Designing a nanobody against the thioesterase YigI

The target is YigI, a bacterial medium/long-chain acyl-CoA thioesterase. The site lies across several of its strands and an adjoining loop rich in charged residues.

Target sequence: MMVNEQFEMGRKALRAQAFSQLVGAELIAFDSGHVTLEIPIRDALLQQNGFVHGGVLSYAADNALTFVGGSVLGPNVLTSEYKINYLKPGIGDRLVAYGSVVYAGKRQAVCRCDVYVIAEDKADALCATAQGTIVTFESGGADTQAH

Starting nanobody: QVQLVESGGGLVQAGGSLRLSCAVSGRTDNILGSGWFRQAPGKEREFVATITWSGSRTLYADSVKGRFTISRDTAKNMVFLQMNSLKIEDTALYYCAVAEPGKGYTVKYPEAAAYWGQGTQVTVSS

Predicted structure:
């Protein structure tokens, strides 16, 4: 009953993303400076050797970075850039993308995301890590929309 | 630095209940998960239960499923373990633990714990 209005706005935003629905992403936590997305691993997300496709790991990181950047900058944000390191194969039951803010200015934020794979009978594995820059619309382009 | 302080242990008869508490203080803004482990004399520390810091997922050791419940009070940075239908085999020193980014998301294995409490003794008598 509480302060969950930001979370519900985040859930609505995620549901409006057709690709996120195709992937099956779920918003688990979302407040100022933190986000957690989870993705149930299913066969459609696997690459030819049975590991979670690197593109899915990249999607998880990209979306988590954008959400967490938006949590401190506002809803009108874009990912300017990010780098991802693939660390271990994604083998398990669910992916977890945890996003956090490293630095927040007025028009940009530097954010980090760790992507874990979890399973009931195995230790969690950090399968990817990312850092990126999230920018506001009006400053991200050469065009300022000040009316 | 994060500090963990367990409380609520004690002597209880078989079939009884106890509630353990873990107060988490210090820099708590980067904790991803929390959990309980236990260690009986002469045995290795074993997993009991874990809860993500958001409260979204809980996991239990098979030996405690249906009897123990892990929970959090996010406003007070507290982690709880409600232990019902206690058995003599539950006698152990119970430790609270937390995970941070890079170590683990849940605390299912000791290696995922970034910080540990000192433990609280639970003794179940017949």

Every structure here is a computed model, and every binding outcome is a prediction from those models rather than a measurement. Residues are numbered sequentially along each chain, not by an antibody scheme.

At the start, the binder's Leu32 in CDR1 rests against the target's Tyr98 and Tyr116, and its Arg57 in CDR2 lies against the target's Arg94. CDR3 reaches from the strands to the target loop running from Ala119 to Asp124. Each variant is compared with the baseline, the best design so far. All edits are in the binder.

Problem: Does L59Y, in CDR2, leave predicted binding better or worse than the baseline?

Solution: Better, so L59Y is carried forward. Leu59 has no consistent contact, whereas tyrosine packs against the target's Glu120. Its longer reach seems to outweigh the loss of a hydrogen bond between the binder's Tyr105 and the target's Glu38.

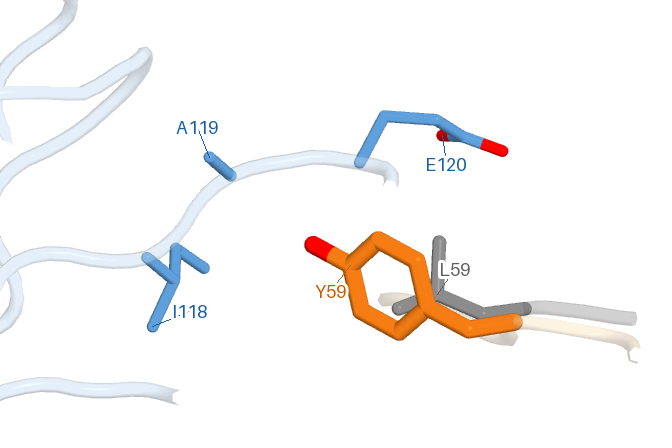
L59Y near the target's Ile118, Ala119 and Glu120, with the old side chain gray, the new one orange and target residues blue. Throughout, dashed lines are the polar contacts of just the one model drawn; some don't hold up in repeat predictions, and the text doesn't count them.

Problem: Is D29L+R57S, in CDR1 and CDR2, predicted to bind more tightly than the baseline?

Solution: No, far less tightly. In the baseline, the backbone of Asp29 hydrogen-bonds to the target's His34, and Arg57 forms a salt bridge with the target's Glu38. Serine cannot form that bridge, but the model finds no reliable placement for this variant, and either edit could be responsible.

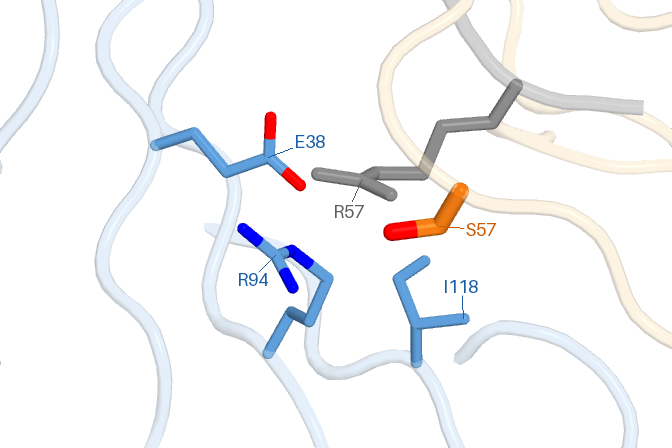
R57S near the target's Glu38, Arg94 and Ile118.

Problem: A quick check on T106S, in CDR3: predicted gain, loss or wash?

Solution: A large loss. Thr106 hydrogen-bonds to the target's Asp124 through both backbone and side chain. Serine keeps the hydroxyl, yet the variant does not dock convincingly. Threonine's extra methyl group may help hold the loop in shape.

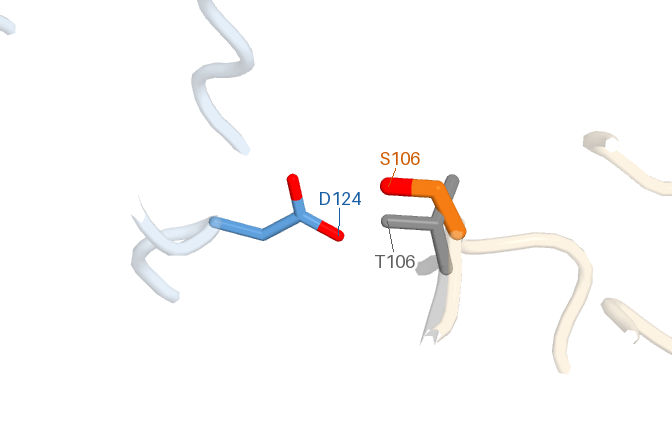
T106S, laid onto the earlier pose, beside the target's Asp124.

Problem: With R57H alone, would the modelled binder hold on more firmly?

Solution: No, less firmly. Histidine hydrogen-bonds to the target's Glu38 and Arg94 and avoids placing a positive charge beside Arg94, but it gives up the salt bridge to Glu38. That loss may be decisive, even though the binder's Ser56 gains a hydrogen bond to Glu38.

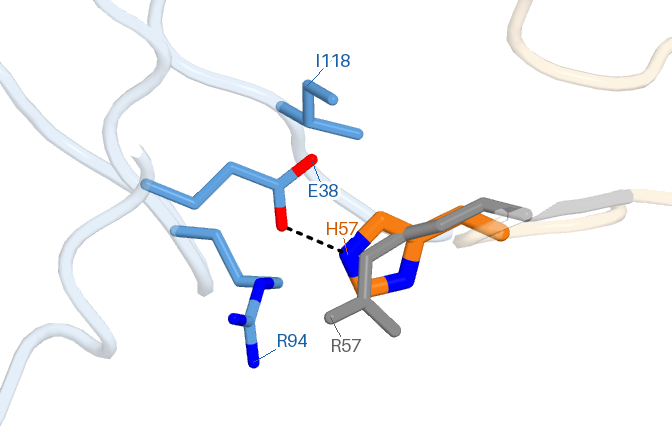
R57H near the target's Glu38, Arg94 and Ile118.

Problem: Could S54E+R57H, both in CDR2, give a tighter predicted hold?

Solution: Yes, a tighter hold, and both edits join the baseline. Ser54 only grazes the target's Ile28, while the longer glutamate packs against Ile28 and Ala29. His57 hydrogen-bonds to Glu38, and the binder's Trp53 gains contacts with the target's Thr36 and Tyr98. Since R57H alone is unfavorable, the gain appears to come from Glu54, by itself or in concert with the histidine.

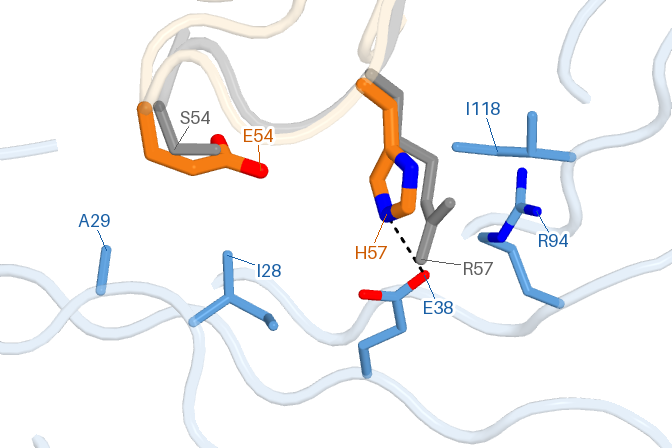
S54E+R57H near the target's Ile28, Ala29, Glu38, Arg94 and Ile118.

Problem: Should we expect K108V, in CDR3, to leave binding intact or change it?

Solution: The prediction changes greatly, for the worse. Lys108 forms a salt bridge with the target's Asp124 and hydrogen-bonds to the backbone of Ala119 and Lys122. Short, nonpolar valine can do neither, which probably explains why no dependable complex emerges.

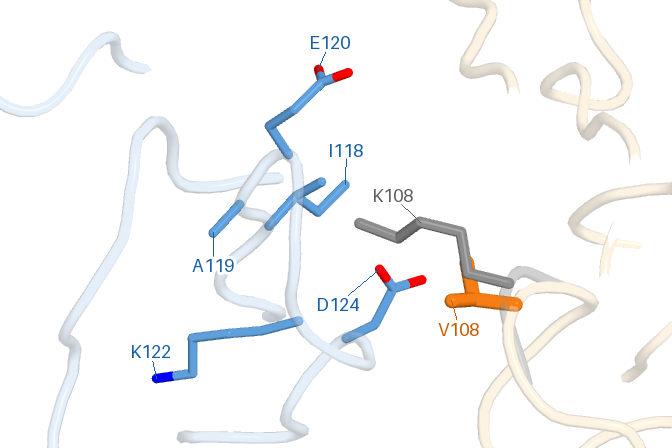
K108V, laid onto the earlier pose, near the target's Ile118, Ala119, Glu120, Lys122 and Asp124.

Problem: Is predicted binding better or worse with Y59R+G104M, in CDR2 and CDR3?

Solution: Far worse, with no trustworthy pose. Tyr59 by now packs on the target's Ile118 and hydrogen-bonds to Arg94, which could repel an arginine. Gly104 just brushes the target's Tyr116 and Asp124, and methionine might crowd them. The two effects cannot be separated.

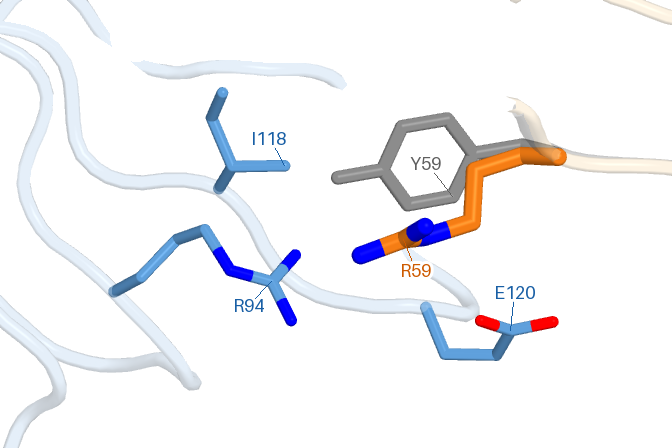
Y59R, laid onto the earlier pose, near the target's Arg94, Ile118 and Glu120.

Problem: Does Y59S+P101R, again in CDR2 and CDR3, bind more tightly in the model?

Solution: No, much less tightly. Pro101 makes only glancing contact, while arginine packs on the target's Tyr98, hydrogen-bonds to Ser100 and forms a salt bridge with Asp114, though it sits near the like-charged Arg112. Meanwhile Ser59 loses the tyrosine's contacts, and the binder's Trp53 loses its hold on Ala29, Thr36 and Tyr98. Either edit may be at fault, but a new salt bridge is no guarantee of improvement.

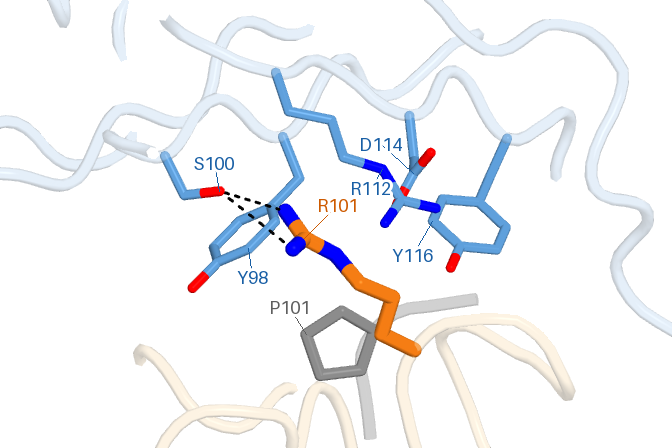
P101R near the target's Tyr98, Ser100, Arg112, Asp114 and Tyr116.

Problem: Is Y105P, in CDR3, a predicted gain, loss or wash?

Solution: A gain, and it enters the baseline. Proline gives up the tyrosine's hydrogen bonds to the target's Thr36 and Asp124 and its contact with Val96, but packs on Tyr98, Tyr116, Ile118 and Asp124. The binder's Glu54 now hydrogen-bonds to Thr36 in place of Trp53, and Leu32 regains Tyr116. The compact ring may stiffen CDR3 while letting its neighbors settle closer.

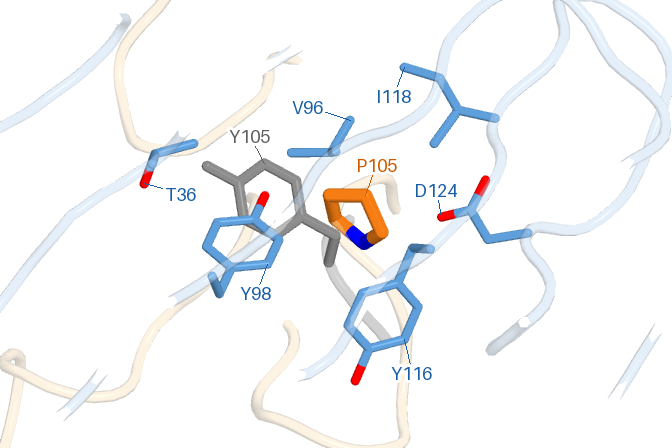
Y105P near the target's Thr36, Val96, Tyr98, Tyr116, Ile118 and Asp124.

Problem: With K108R, would the binder be expected to grip more firmly?

Solution: No, far less firmly in the model. Arginine keeps the charge and still hydrogen-bonds to the backbone of the target's Ala119, but it shifts toward Glu120, losing Lys122 and the Asp124 salt bridge. The binder's Leu32, His57 and Tyr59 also shed contacts. Together with K108V, this suggests the loop needs both lysine's charge and its slender shape.

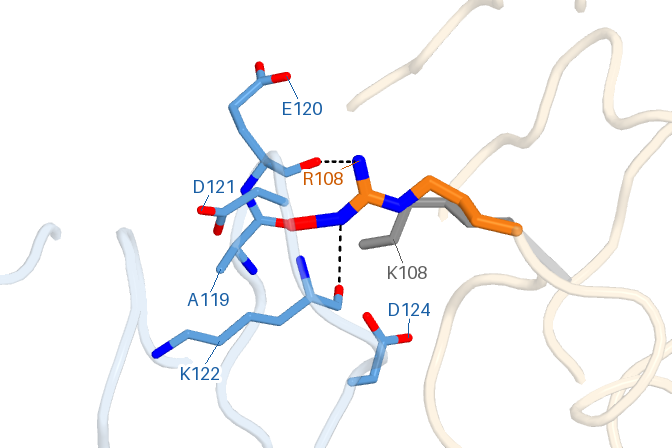
K108R near the target's loop residues Ala119, Glu120, Asp121, Lys122 and Asp124.

Problem: Could S56I+G102L, in CDR2 and CDR3, tighten the predicted hold?

Solution: No, the hold is looser. Isoleucine still packs on the target's Ile28 but lacks the hydroxyl with which Ser56 hydrogen-bonds to Glu38. Leu102 makes no lasting contact, and the backbone hydrogen bond to the target's Tyr116 passes from Gly102 to Pro101. Either change could account for the decline.

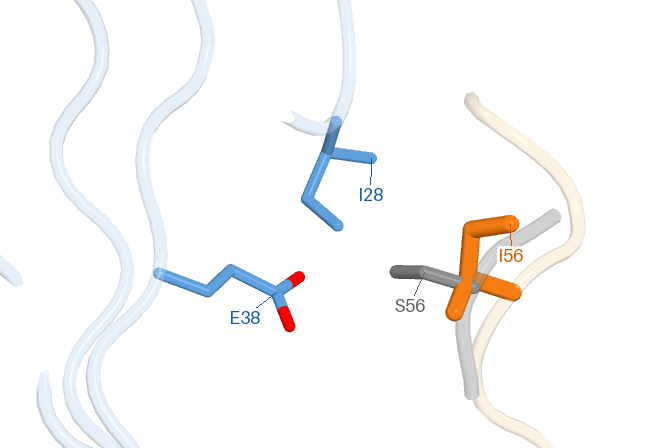
S56I near the target's Ile28 and Glu38.

Problem: Should we expect L32F, in CDR1, to preserve binding or alter it?

Solution: It alters predicted binding for the worse. Leu32 packs against the target's Tyr98 and Tyr116. Phenylalanine might seem a natural partner for those rings, but it makes no stable contact, although the binder's Ile31 picks up Tyr98. The larger, flat side chain probably fits poorly.

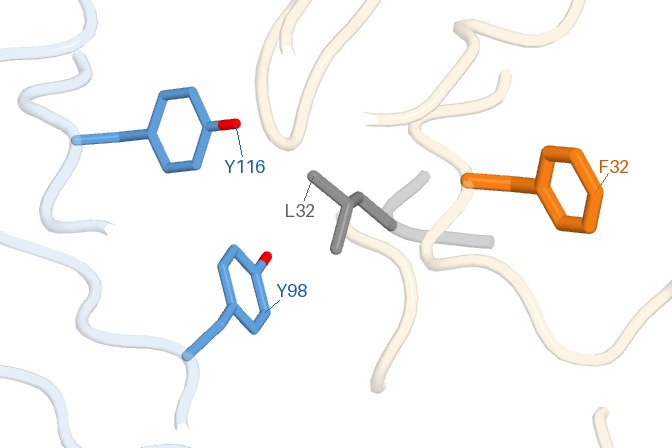
L32F beside the target's Tyr98 and Tyr116.

Problem: Does P105E+Y109R, both in CDR3, make predicted binding better or worse?

Solution: Far worse, and the model cannot place the binder with confidence. Glutamate would bring a negative charge to proline's largely nonpolar patch, close to the target's Asp124. Arginine replaces the Tyr109 ring that rests on the target's Ala123. Both are plausible causes, and neither is tested alone.

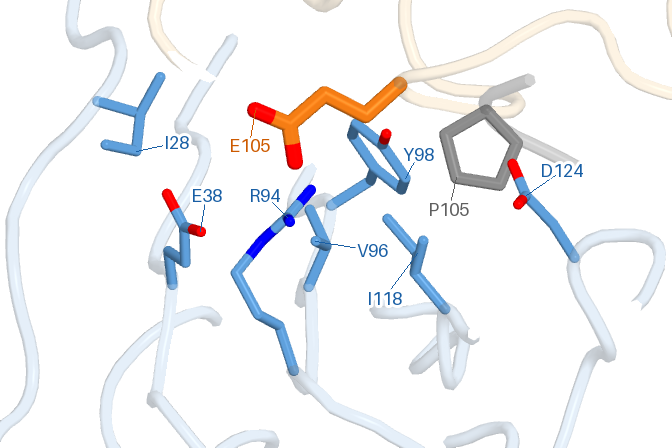
P105E with the target's Ile28, Glu38, Arg94, Val96, Tyr98, Ile118 and Asp124.

Problem: Is the G102E variant predicted to bind more tightly than the baseline?

Solution: No, less tightly. Glutamate only skims the target's Leu126, and the backbone hydrogen bond to Tyr116 again moves to the binder's Pro101. Since leucine here brings the same shift, this turn of CDR3 seems to suit glycine's small size and backbone freedom.

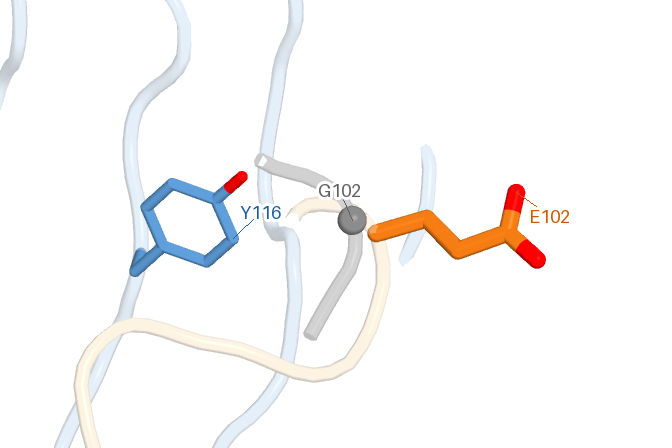
G102E beside the target's Tyr116.

Problem: What is the prediction for L32W+H57D, in CDR1 and CDR2: gain, loss or wash?

Solution: A large loss. Tryptophan, like phenylalanine, fails to keep leucine's contacts with the target's Tyr98 and Tyr116. Asp57 forms a salt bridge with the target's Arg94, but it faces the like-charged Glu38 and loses histidine's hydrogen bond to that residue, along with the packing on Ile118. Both edits may contribute.

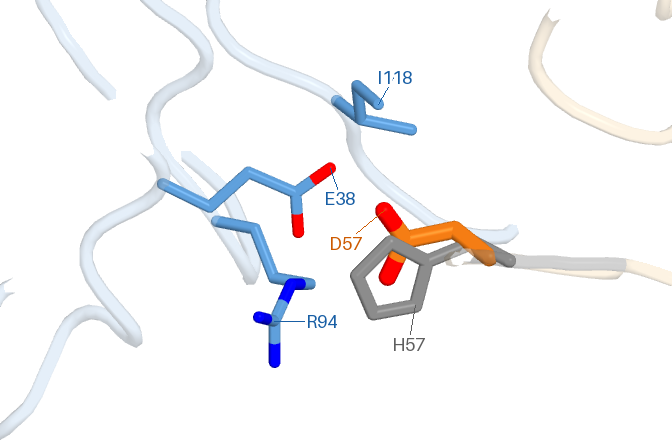
H57D near the target's Glu38, Arg94 and Ile118.

The best design overall carries S54E+R57H+L59Y+Y105P. It is predicted to bind far better than the starting nanobody, and its interface is modelled with confidence.

Final sequence: QVQLVESGGGLVQAGGSLRLSCAVSGRTDNILGSGWFRQAPGKEREFVATITWEGSHTYYADSVKGRFTISRDTAKNMVFLQMNSLKIEDTALYYCAVAEPGKGPTVKYPEAAAYWGQGTQVTVSS

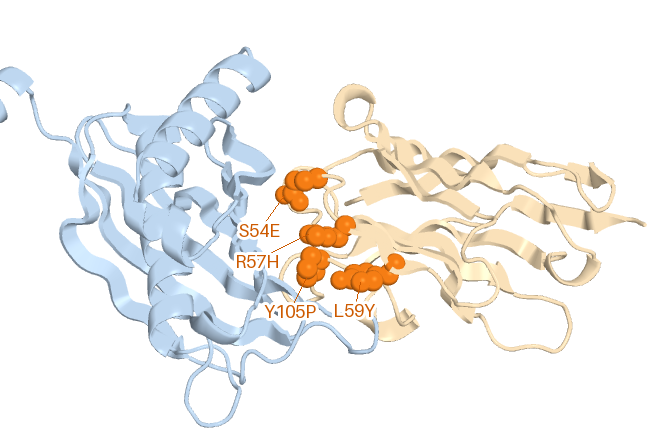
The whole final complex, with the target pale blue, the binder pale orange and side chains that differ from the start as orange spheres.

On the target's strands, the predictions favor compact nonpolar side chains against Tyr98 and Tyr116: leucine at binder position 32 and proline at 105, which also covers Ile118. Glycine at 102 keeps its backbone hydrogen bond to Tyr116. In CDR2, they favor Glu54 reaching the target's Ile28 and Thr36, Ser56 offering a hydroxyl to Glu38, and Tyr59 lying along Ile118 to Glu120. Histidine at 57 bridges the oppositely charged Glu38 and Arg94, but is favored only in company with Glu54.

At the target's loop, the predictions favor keeping Thr106 and Lys108, which both engage Asp124. The binder's Tyr109 rests on Ala123, and its framework Lys65 pairs with Glu120. The models argue against large aromatics at 32, bulky side chains at 102, and even conservative swaps at 106 and 108. More tentatively, since the evidence comes from paired edits, they discourage negative charge at 57 or 105 and the loss of the ring at 59.